Substitutions in a minibinder against a Lewinellaceae lipocalin-like domain-containing protein

Target, a lipocalin-like domain-containing protein from Lewinellaceae: MRTIFSATGLLLLCFLVSCQGDPQPSETAPAELSLEEAMLGTWETIEIEVHSPTYQGGDTAVHQLIKEADWGRVYGVQPSRTVFTPDGKLKRTHKLSDGQMAGVINGLWKVTETDSLFIIEPEVTYTYAPLMEEQRLTLRGVVDYDFDGEKDDEYRSVMRLVSRTSN

Starting binder: SEEEEQIEKDGKKILKKMKKDPNLEKQLLDIAPLYKKKIPKKDGESDDEWYLRIIKKVLKNPDPAPAGGVPVYVILYKVLNNQ

Backbone model:
Amino acid sequence: MRTIFSATGLLLLCFLVSCQGDPQPSETAPAELSLEEAMLGTWETIEIEVHSPTYQGGDTAVHQLIKEADWGRVYGVQPSRTVFTPDGKLKRTHKLSDGQMAGVINGLWKVTETDSLFIIEPEVTYTYAPLMEEQRLTLRGVVDYDFDGEKDDEYRSVMRLVSRTSN
Amino acid sequence: SEEEEQIEKDGKKILKKMKKDPNLEKQLLDIAPLYKKKIPKKDGESDDEWYLRIIKKVLKNPDPAPAGGVPVYVILYKVLNNQ
Repeated sequence: MRTIFSATGLLLLCFLVSCQGDPQPSETAPAELSLEEAMLGTWETIEIEVHSPTYQGGDTAVHQLIKEADWGRVYGVQPSRTVFTPDGKLKRTHKLSDGQMAGVINGLWKVTETDSLFIIEPEVTYTYAPLMEEQRLTLRGVVDYDFDGEKDDEYRSVMRLVSRTSN
Repeated sequence: SEEEEQIEKDGKKILKKMKKDPNLEKQLLDIAPLYKKKIPKKDGESDDEWYLRIIKKVLKNPDPAPAGGVPVYVILYKVLNNQ
């Protein structure tokens, strides 16, 4: 074995570090997906948080946090699944714990130029601020959670990517 | 109307099952605090009358839930269909 490499290596590093306009740009590769591209696929809800503030007159604020581990106890159904497709359509499915279909909702989705997300479903339109972190999508908005006609509930959902294949 | 009669019948069936099964009662009461806050009990209304009124509202106007949420309607559907 030869050990003749320390001084020679330093000289080579000096050539490389000369930095006098190294013409080669850094070859860092990966293109980031746009928000619209990153949303494509099948998503599964893992967390929901709702906060309804105190009204005038001393009503107690309501705060609910349902984590993935609480889902079976609190709901007794499977996590909802949402598929976002490139044509601007979405499909949500709700299944009972035994896999029986309990509901299917077809809607539309659009990411605005200011990175708001509109979700348009029968009889309701939601506006969210999305946060995309690789395999997690967090949606925040002010919603009418009990459909009494007043959007006064702070809502957050976290979804996990199940599949990027939406066909 | 026939629709209102069916909603009344289904709502009463759900309430009856809720009263017979303490675990189901707890589940439904644990998911409904916003409904109870926004649909307060009326003067002279019993708890059963109040719960029935809430259940019937959800049956009549199924909540789609905000994105990713679980509609209360789905849970009522579970109860009506014995899972």

All structures and effects on binding below were computed predictions, not measurements.

Val74→Ala in the binder likely made it a poorer binder than the starting design. In helix 4, valine had rested against target His94. Alanine met target Ala102 instead and the pose shifted, suggesting that the branched side chain helped seat the helix.

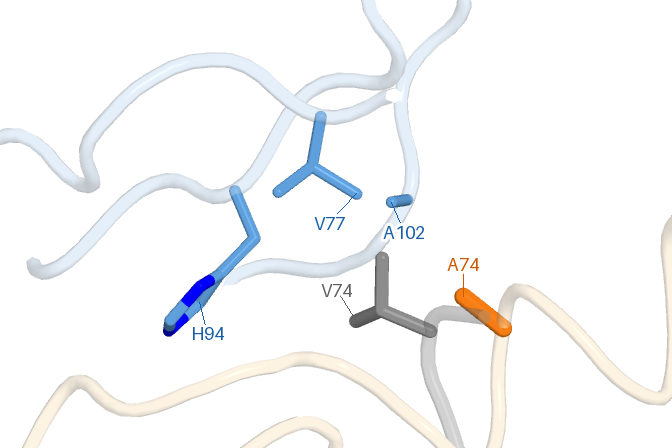
Val74→Ala, with the old side chain gray, the new one orange, and target Val77, His94 and Ala102 blue. The close-ups each come from a single predicted structure, whose polar contacts are dashed; the text counts only contacts that most of the models share.

For the Ala65→Glu design, binding was expected to be far weaker than the start's. The backbone of this loop alanine had hydrogen-bonded to target Arg92 and Tyr126. With glutamate the binder could not be placed reliably, perhaps because the site lacked room.

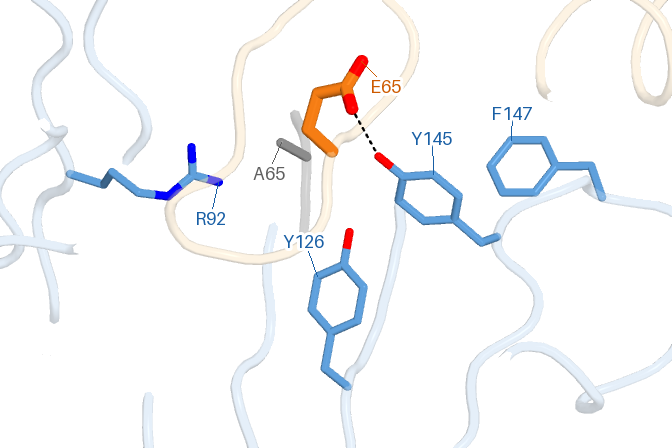
Ala65→Glu with target Arg92, Tyr126, Tyr145 and Phe147.

With Asn82→Leu, the modelled binder appeared to bind more tightly, and it became the current lead. Neither residue at this position near the C-terminus held a steady target contact. Elsewhere, binder Leu34 gained packing against target Tyr55 and Phe147, while binder Ile31 left target Val74 and Tyr75. The contacts did not clearly explain the gain.

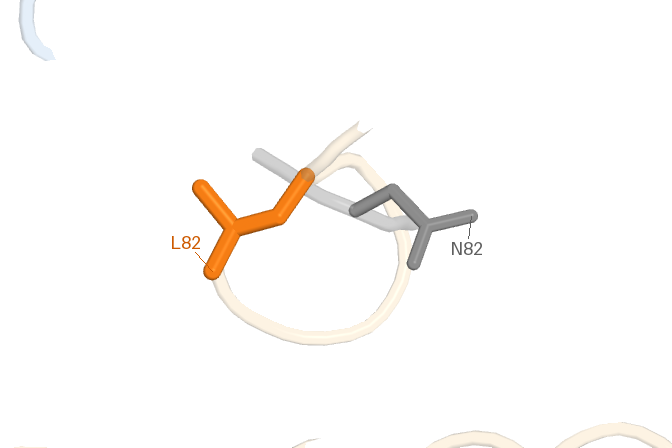
Asn82→Leu, with no target residue near enough to draw.

The computed call for Lys37→Asn/Asp63→Phe was a loss against the current lead. Binder position 37, in helix 2, traded target Asp148 for Val62. The loop phenylalanine kept aspartate's contact with target Phe147 and added Glu123, but binder Leu34 lost target Tyr55, Asp146 and Phe147. Removing a positive charge near aspartates may have hurt, though neither substitution was tried alone.

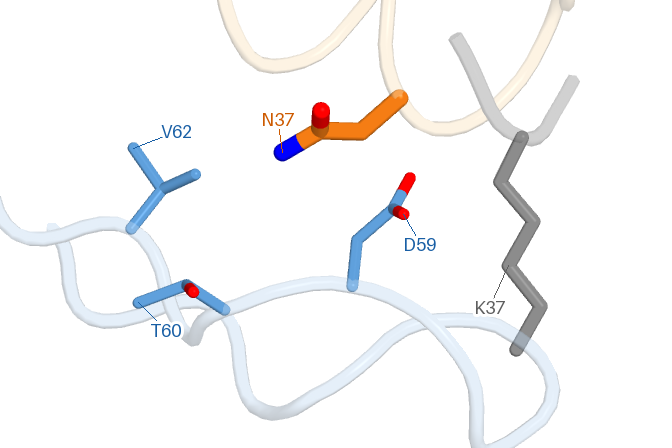
Lys37→Asn with target Asp59, Thr60 and Val62, the old binder overlaid on the new pose.

Lys78→Tyr/Asn81→Gln, both in helix 4, likely gave a far poorer binder than the current lead. Lysine had hydrogen-bonded to the backbone of target Tyr75 and lain along Gly76, Val77 and Leu96; tyrosine kept only Gly76. Binder position 81 just grazed the target either way. A poorly fitting ring was a plausible cause, but the two effects were not separated.

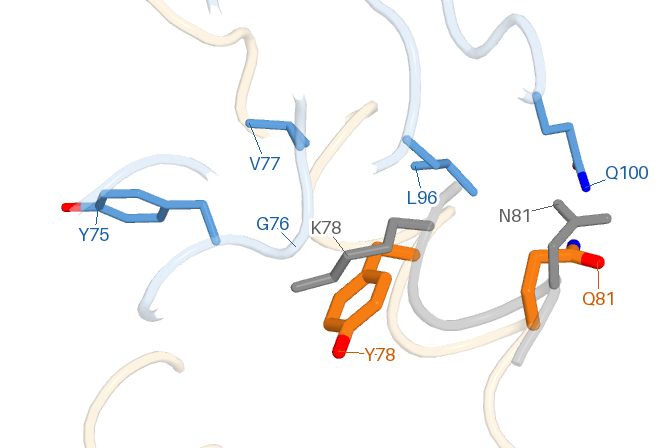
Lys78→Tyr/Asn81→Gln with target Tyr75, Gly76, Val77, Leu96 and Gln100.

For Val74→Ala, now on the Leu82 background, expected binding was far weaker than the current lead's. Valine's packing against target Val77 and His94 gave way to glancing contacts, and the pose moved again. A methyl group seemed too small to hold this part of the interface.

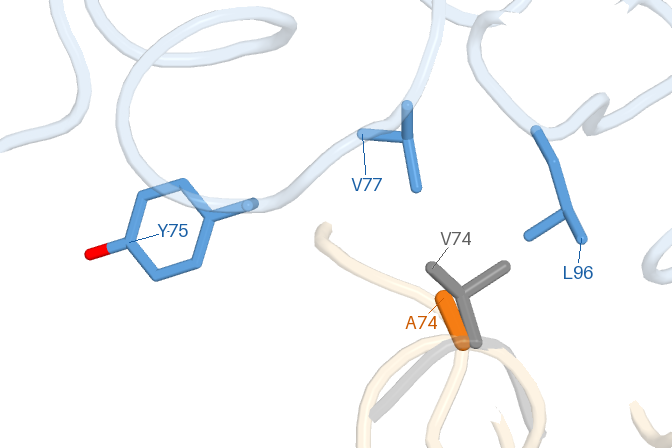
Val74→Ala with target Tyr75, Val77 and Leu96, the old binder overlaid on the new pose.

With Tyr77→Leu, the binder was predicted to bind less tightly. This helix 4 tyrosine had covered target Leu96 and Ala102 and hydrogen-bonded to Gln100. Leucine retained only Ala102, so shorter reach and the missing hydroxyl probably mattered in this background.

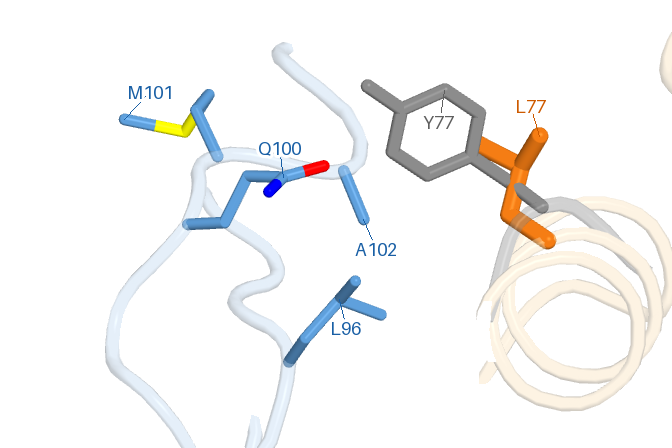
Tyr77→Leu with target Leu96, Gln100, Met101 and Ala102.

The prediction for Lys38→Glu/Asp63→Thr was a large loss. In helix 2, lysine had brushed target Phe147, whereas glutamate found no lasting partner. In the loop, threonine loosened the contact aspartate had made with the same ring. Added negative charge near target Asp146 and Asp148 may have contributed, but either substitution could have been responsible.

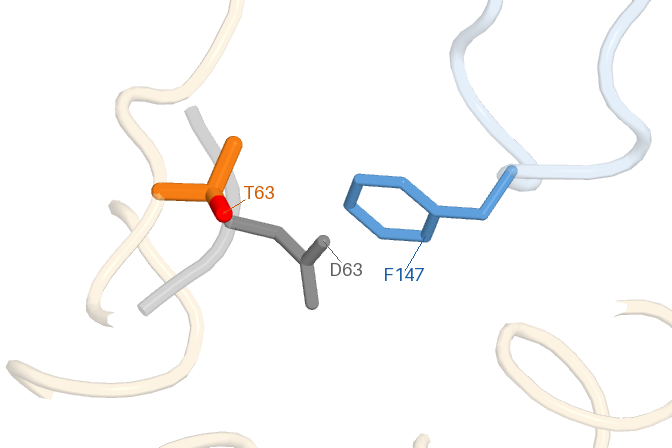
Asp63→Thr with target Phe147.

Gly68→Ile in the binder's loop likely made it far poorer than the current lead. The glycine backbone had hydrogen-bonded to target Thr45 and Ser80, and isoleucine yielded no trustworthy pose. Glycine fits tight spaces and turns that a branched residue cannot, which may explain the result.

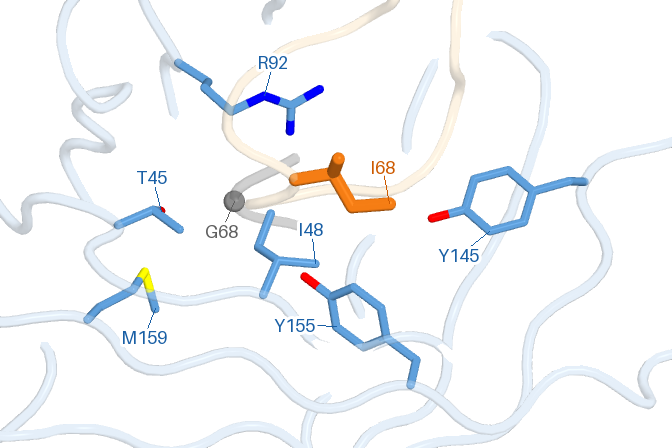
Gly68→Ile with target Thr45, Ile48, Arg92, Tyr145, Tyr155 and Met159.

For the Lys78→Asn design, binding was expected to be stronger, and it became the current lead. Asparagine still packed against target Val77 and Leu96, but replaced lysine's hydrogen bond to the Tyr75 backbone with bonds to the Gly76 backbone and to both backbone and side chain of Ser97. Its short amide, both donor and acceptor, seemed suited to bridging these target loops. Binder Asn81 also gained a bond to target Asp98, while binder Tyr77 lost its packing and hydrogen bond.

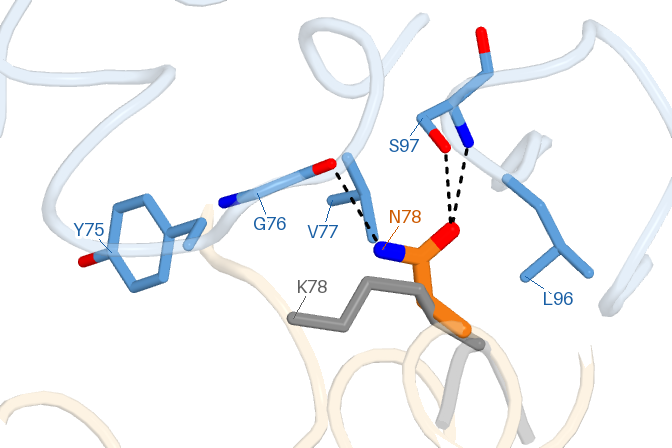
Lys78→Asn with target Tyr75, Gly76, Val77, Leu96 and Ser97.

With Ala67→Glu/Tyr77→Leu, the modelled binder appeared to bind more tightly, and both substitutions were carried forward. The loop glutamate kept alanine's backbone bonds to target Tyr128, Tyr155 and Ser157. It added a salt bridge to target Arg92, a side-chain hydrogen bond to Tyr128 and packing against Ile119, Tyr126 and Leu139, though it lay near the like-charged Glu121. Leucine settled against target Leu96 and Ala102, where tyrosine had by then only skimmed Leu96. That may explain why a previously harmful substitution was accepted here, but neither could be credited alone.

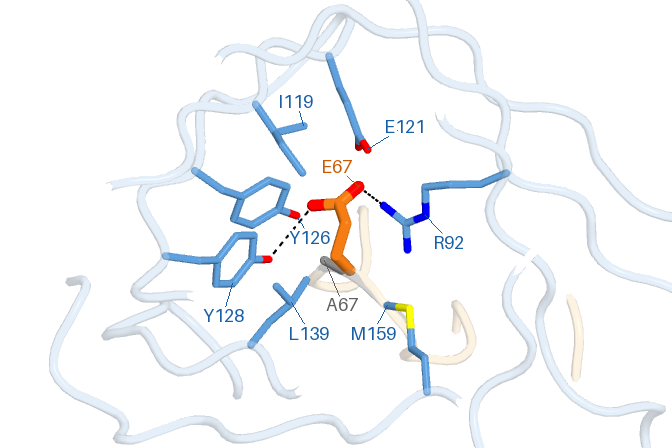
Ala67→Glu with target Arg92, Ile119, Glu121, Tyr126, Tyr128 and Leu139.

The computed call for Pro62→Val was essentially no change, and the current lead stayed. Both residues only grazed target Glu123, consistent with a loop position at the margin of the interface.

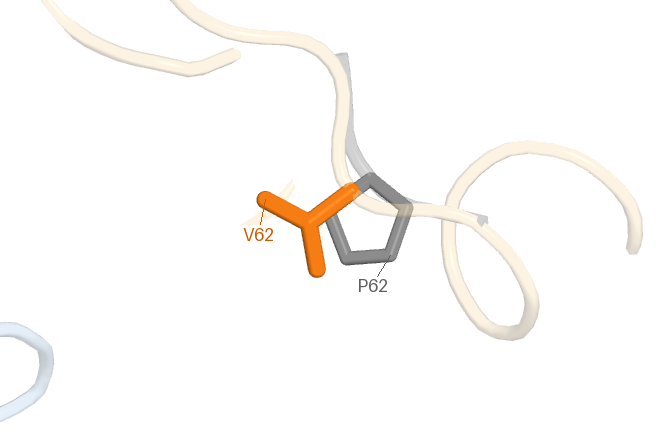
Pro62→Val, with no target residue near enough to draw.

Gly69→Leu likely produced a far poorer binder than the current lead. This loop glycine had made backbone hydrogen bonds to target Ser80 and Tyr155. No dependable complex emerged with leucine, suggesting that a side chain obstructed this close approach.

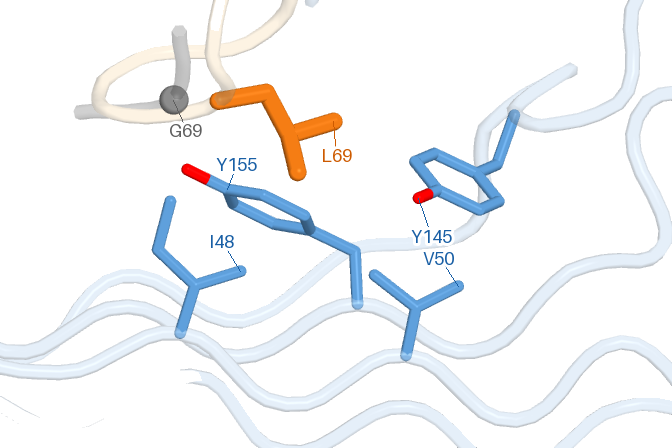
Gly69→Leu with target Ile48, Val50, Tyr145 and Tyr155.

For Asn78→His, expected binding was far weaker than the current lead's. Asparagine had linked target Gly76 and Ser97, whereas histidine left the binder's placement uncertain. Although polar, its ring probably could not match the amide's geometry, in keeping with the earlier design carrying tyrosine here.

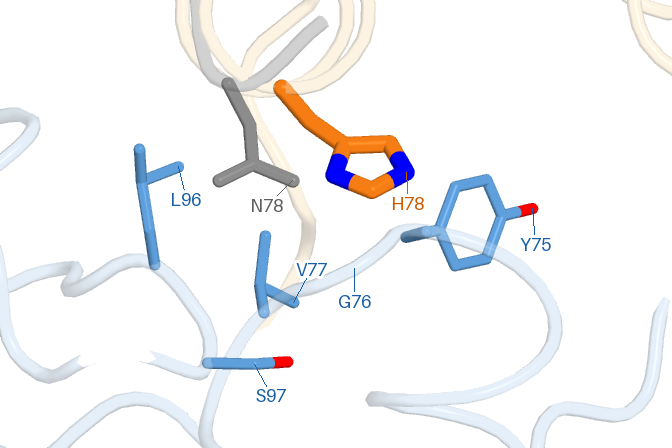
Asn78→His with target Tyr75, Gly76, Val77, Leu96 and Ser97.

With Ala65→Leu, the binder was predicted to bind much less tightly. Leucine reached target Phe147 and kept the backbone bond to Tyr126 but lost that to Arg92, and binder Glu67 lost its bond to target Ser157. Together with the glutamate result at position 65, this suggested that bulk disturbed the loop regardless of charge.

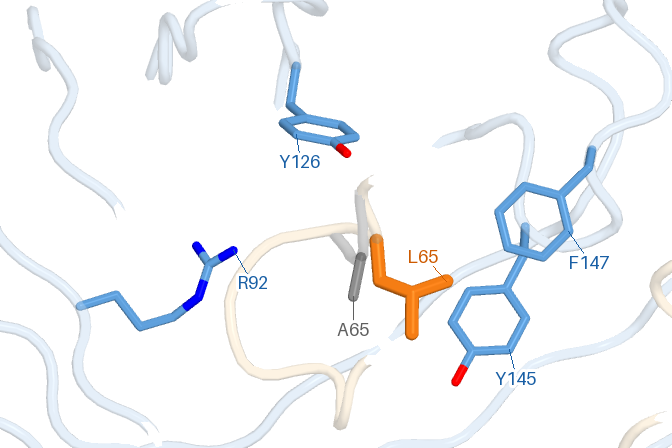
Ala65→Leu with target Arg92, Tyr126, Tyr145 and Phe147.

The prediction for Gly69→Glu was a large loss. Where glycine had bonded to target Ser80 and Tyr155, glutamate gave no reliable pose. Charged and hydrophobic replacements had fared alike, pointing to size or backbone shape as the constraint.

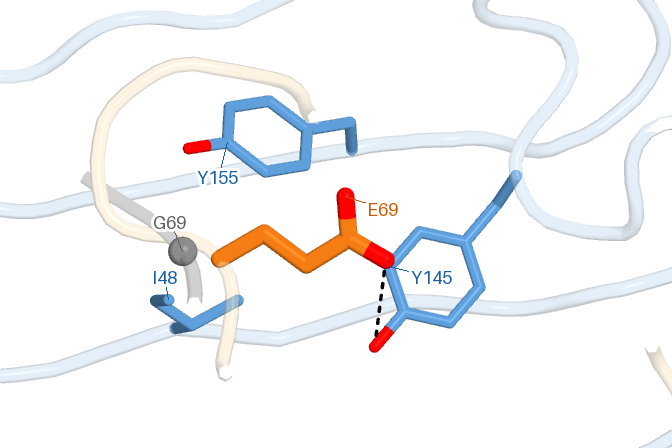
Gly69→Glu with target Ile48, Tyr145 and Tyr155.

Leu82→Met likely left binding on par with the current lead's, and it was not kept. Leucine had lightly touched target Ser97 and methionine made no persistent contact, so little changed at the interface.

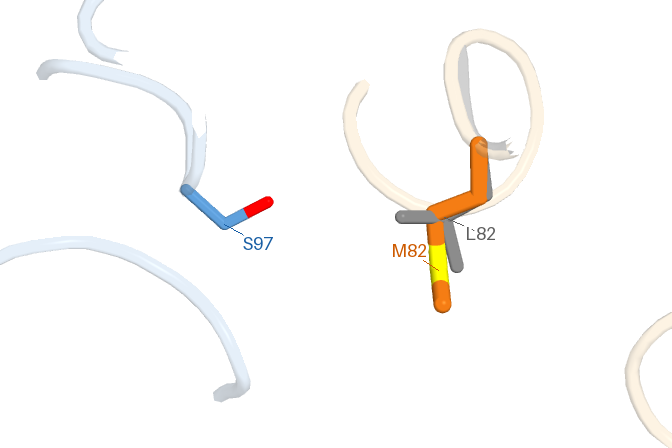
Leu82→Met with target Ser97.

The best design carried Ala67→Glu/Tyr77→Leu/Lys78→Asn/Asn82→Leu. It was predicted to bind far better than the start, with a confidently modelled interface.

Final binder: SEEEEQIEKDGKKILKKMKKDPNLEKQLLDIAPLYKKKIPKKDGESDDEWYLRIIKKVLKNPDPAPEGGVPVYVILLNVLNLQ

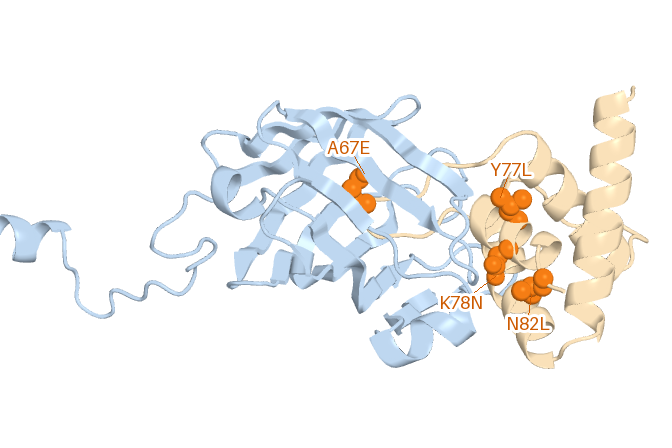
The final complex, with the target pale blue, the binder pale orange and side chains that differ from the start as orange spheres.

The predictions favored a binder whose loop at positions 65 to 69 laid its backbone against target Thr45, Ser80, Arg92, Tyr126, Tyr128, Tyr155 and Ser157. That meant keeping binder Ala65, Gly68 and Gly69 small, since every larger residue tried there was heavily penalized. Binder Pro66, never varied, sat among target tyrosines, and position 67 had room for a glutamate paired with target Arg92.

In binder helix 4, they favored valine over alanine at 74, against target Val77 and His94, and a compact amide over a ring at 78, between target Gly76 and Ser97. Leucine at binder position 77 was favored only in the company of Asn78 and Glu67. Leucine or methionine served at 82, for reasons the contacts left unclear.

Binder Leu34, Tyr35, Lys38 and Asp63 gathered around target Phe147, while binder Lys37 formed salt bridges with target Asp146 and Asp148. The predictions favored keeping both lysines and Asp63 beside this acidic target loop, although that evidence came only from paired substitutions.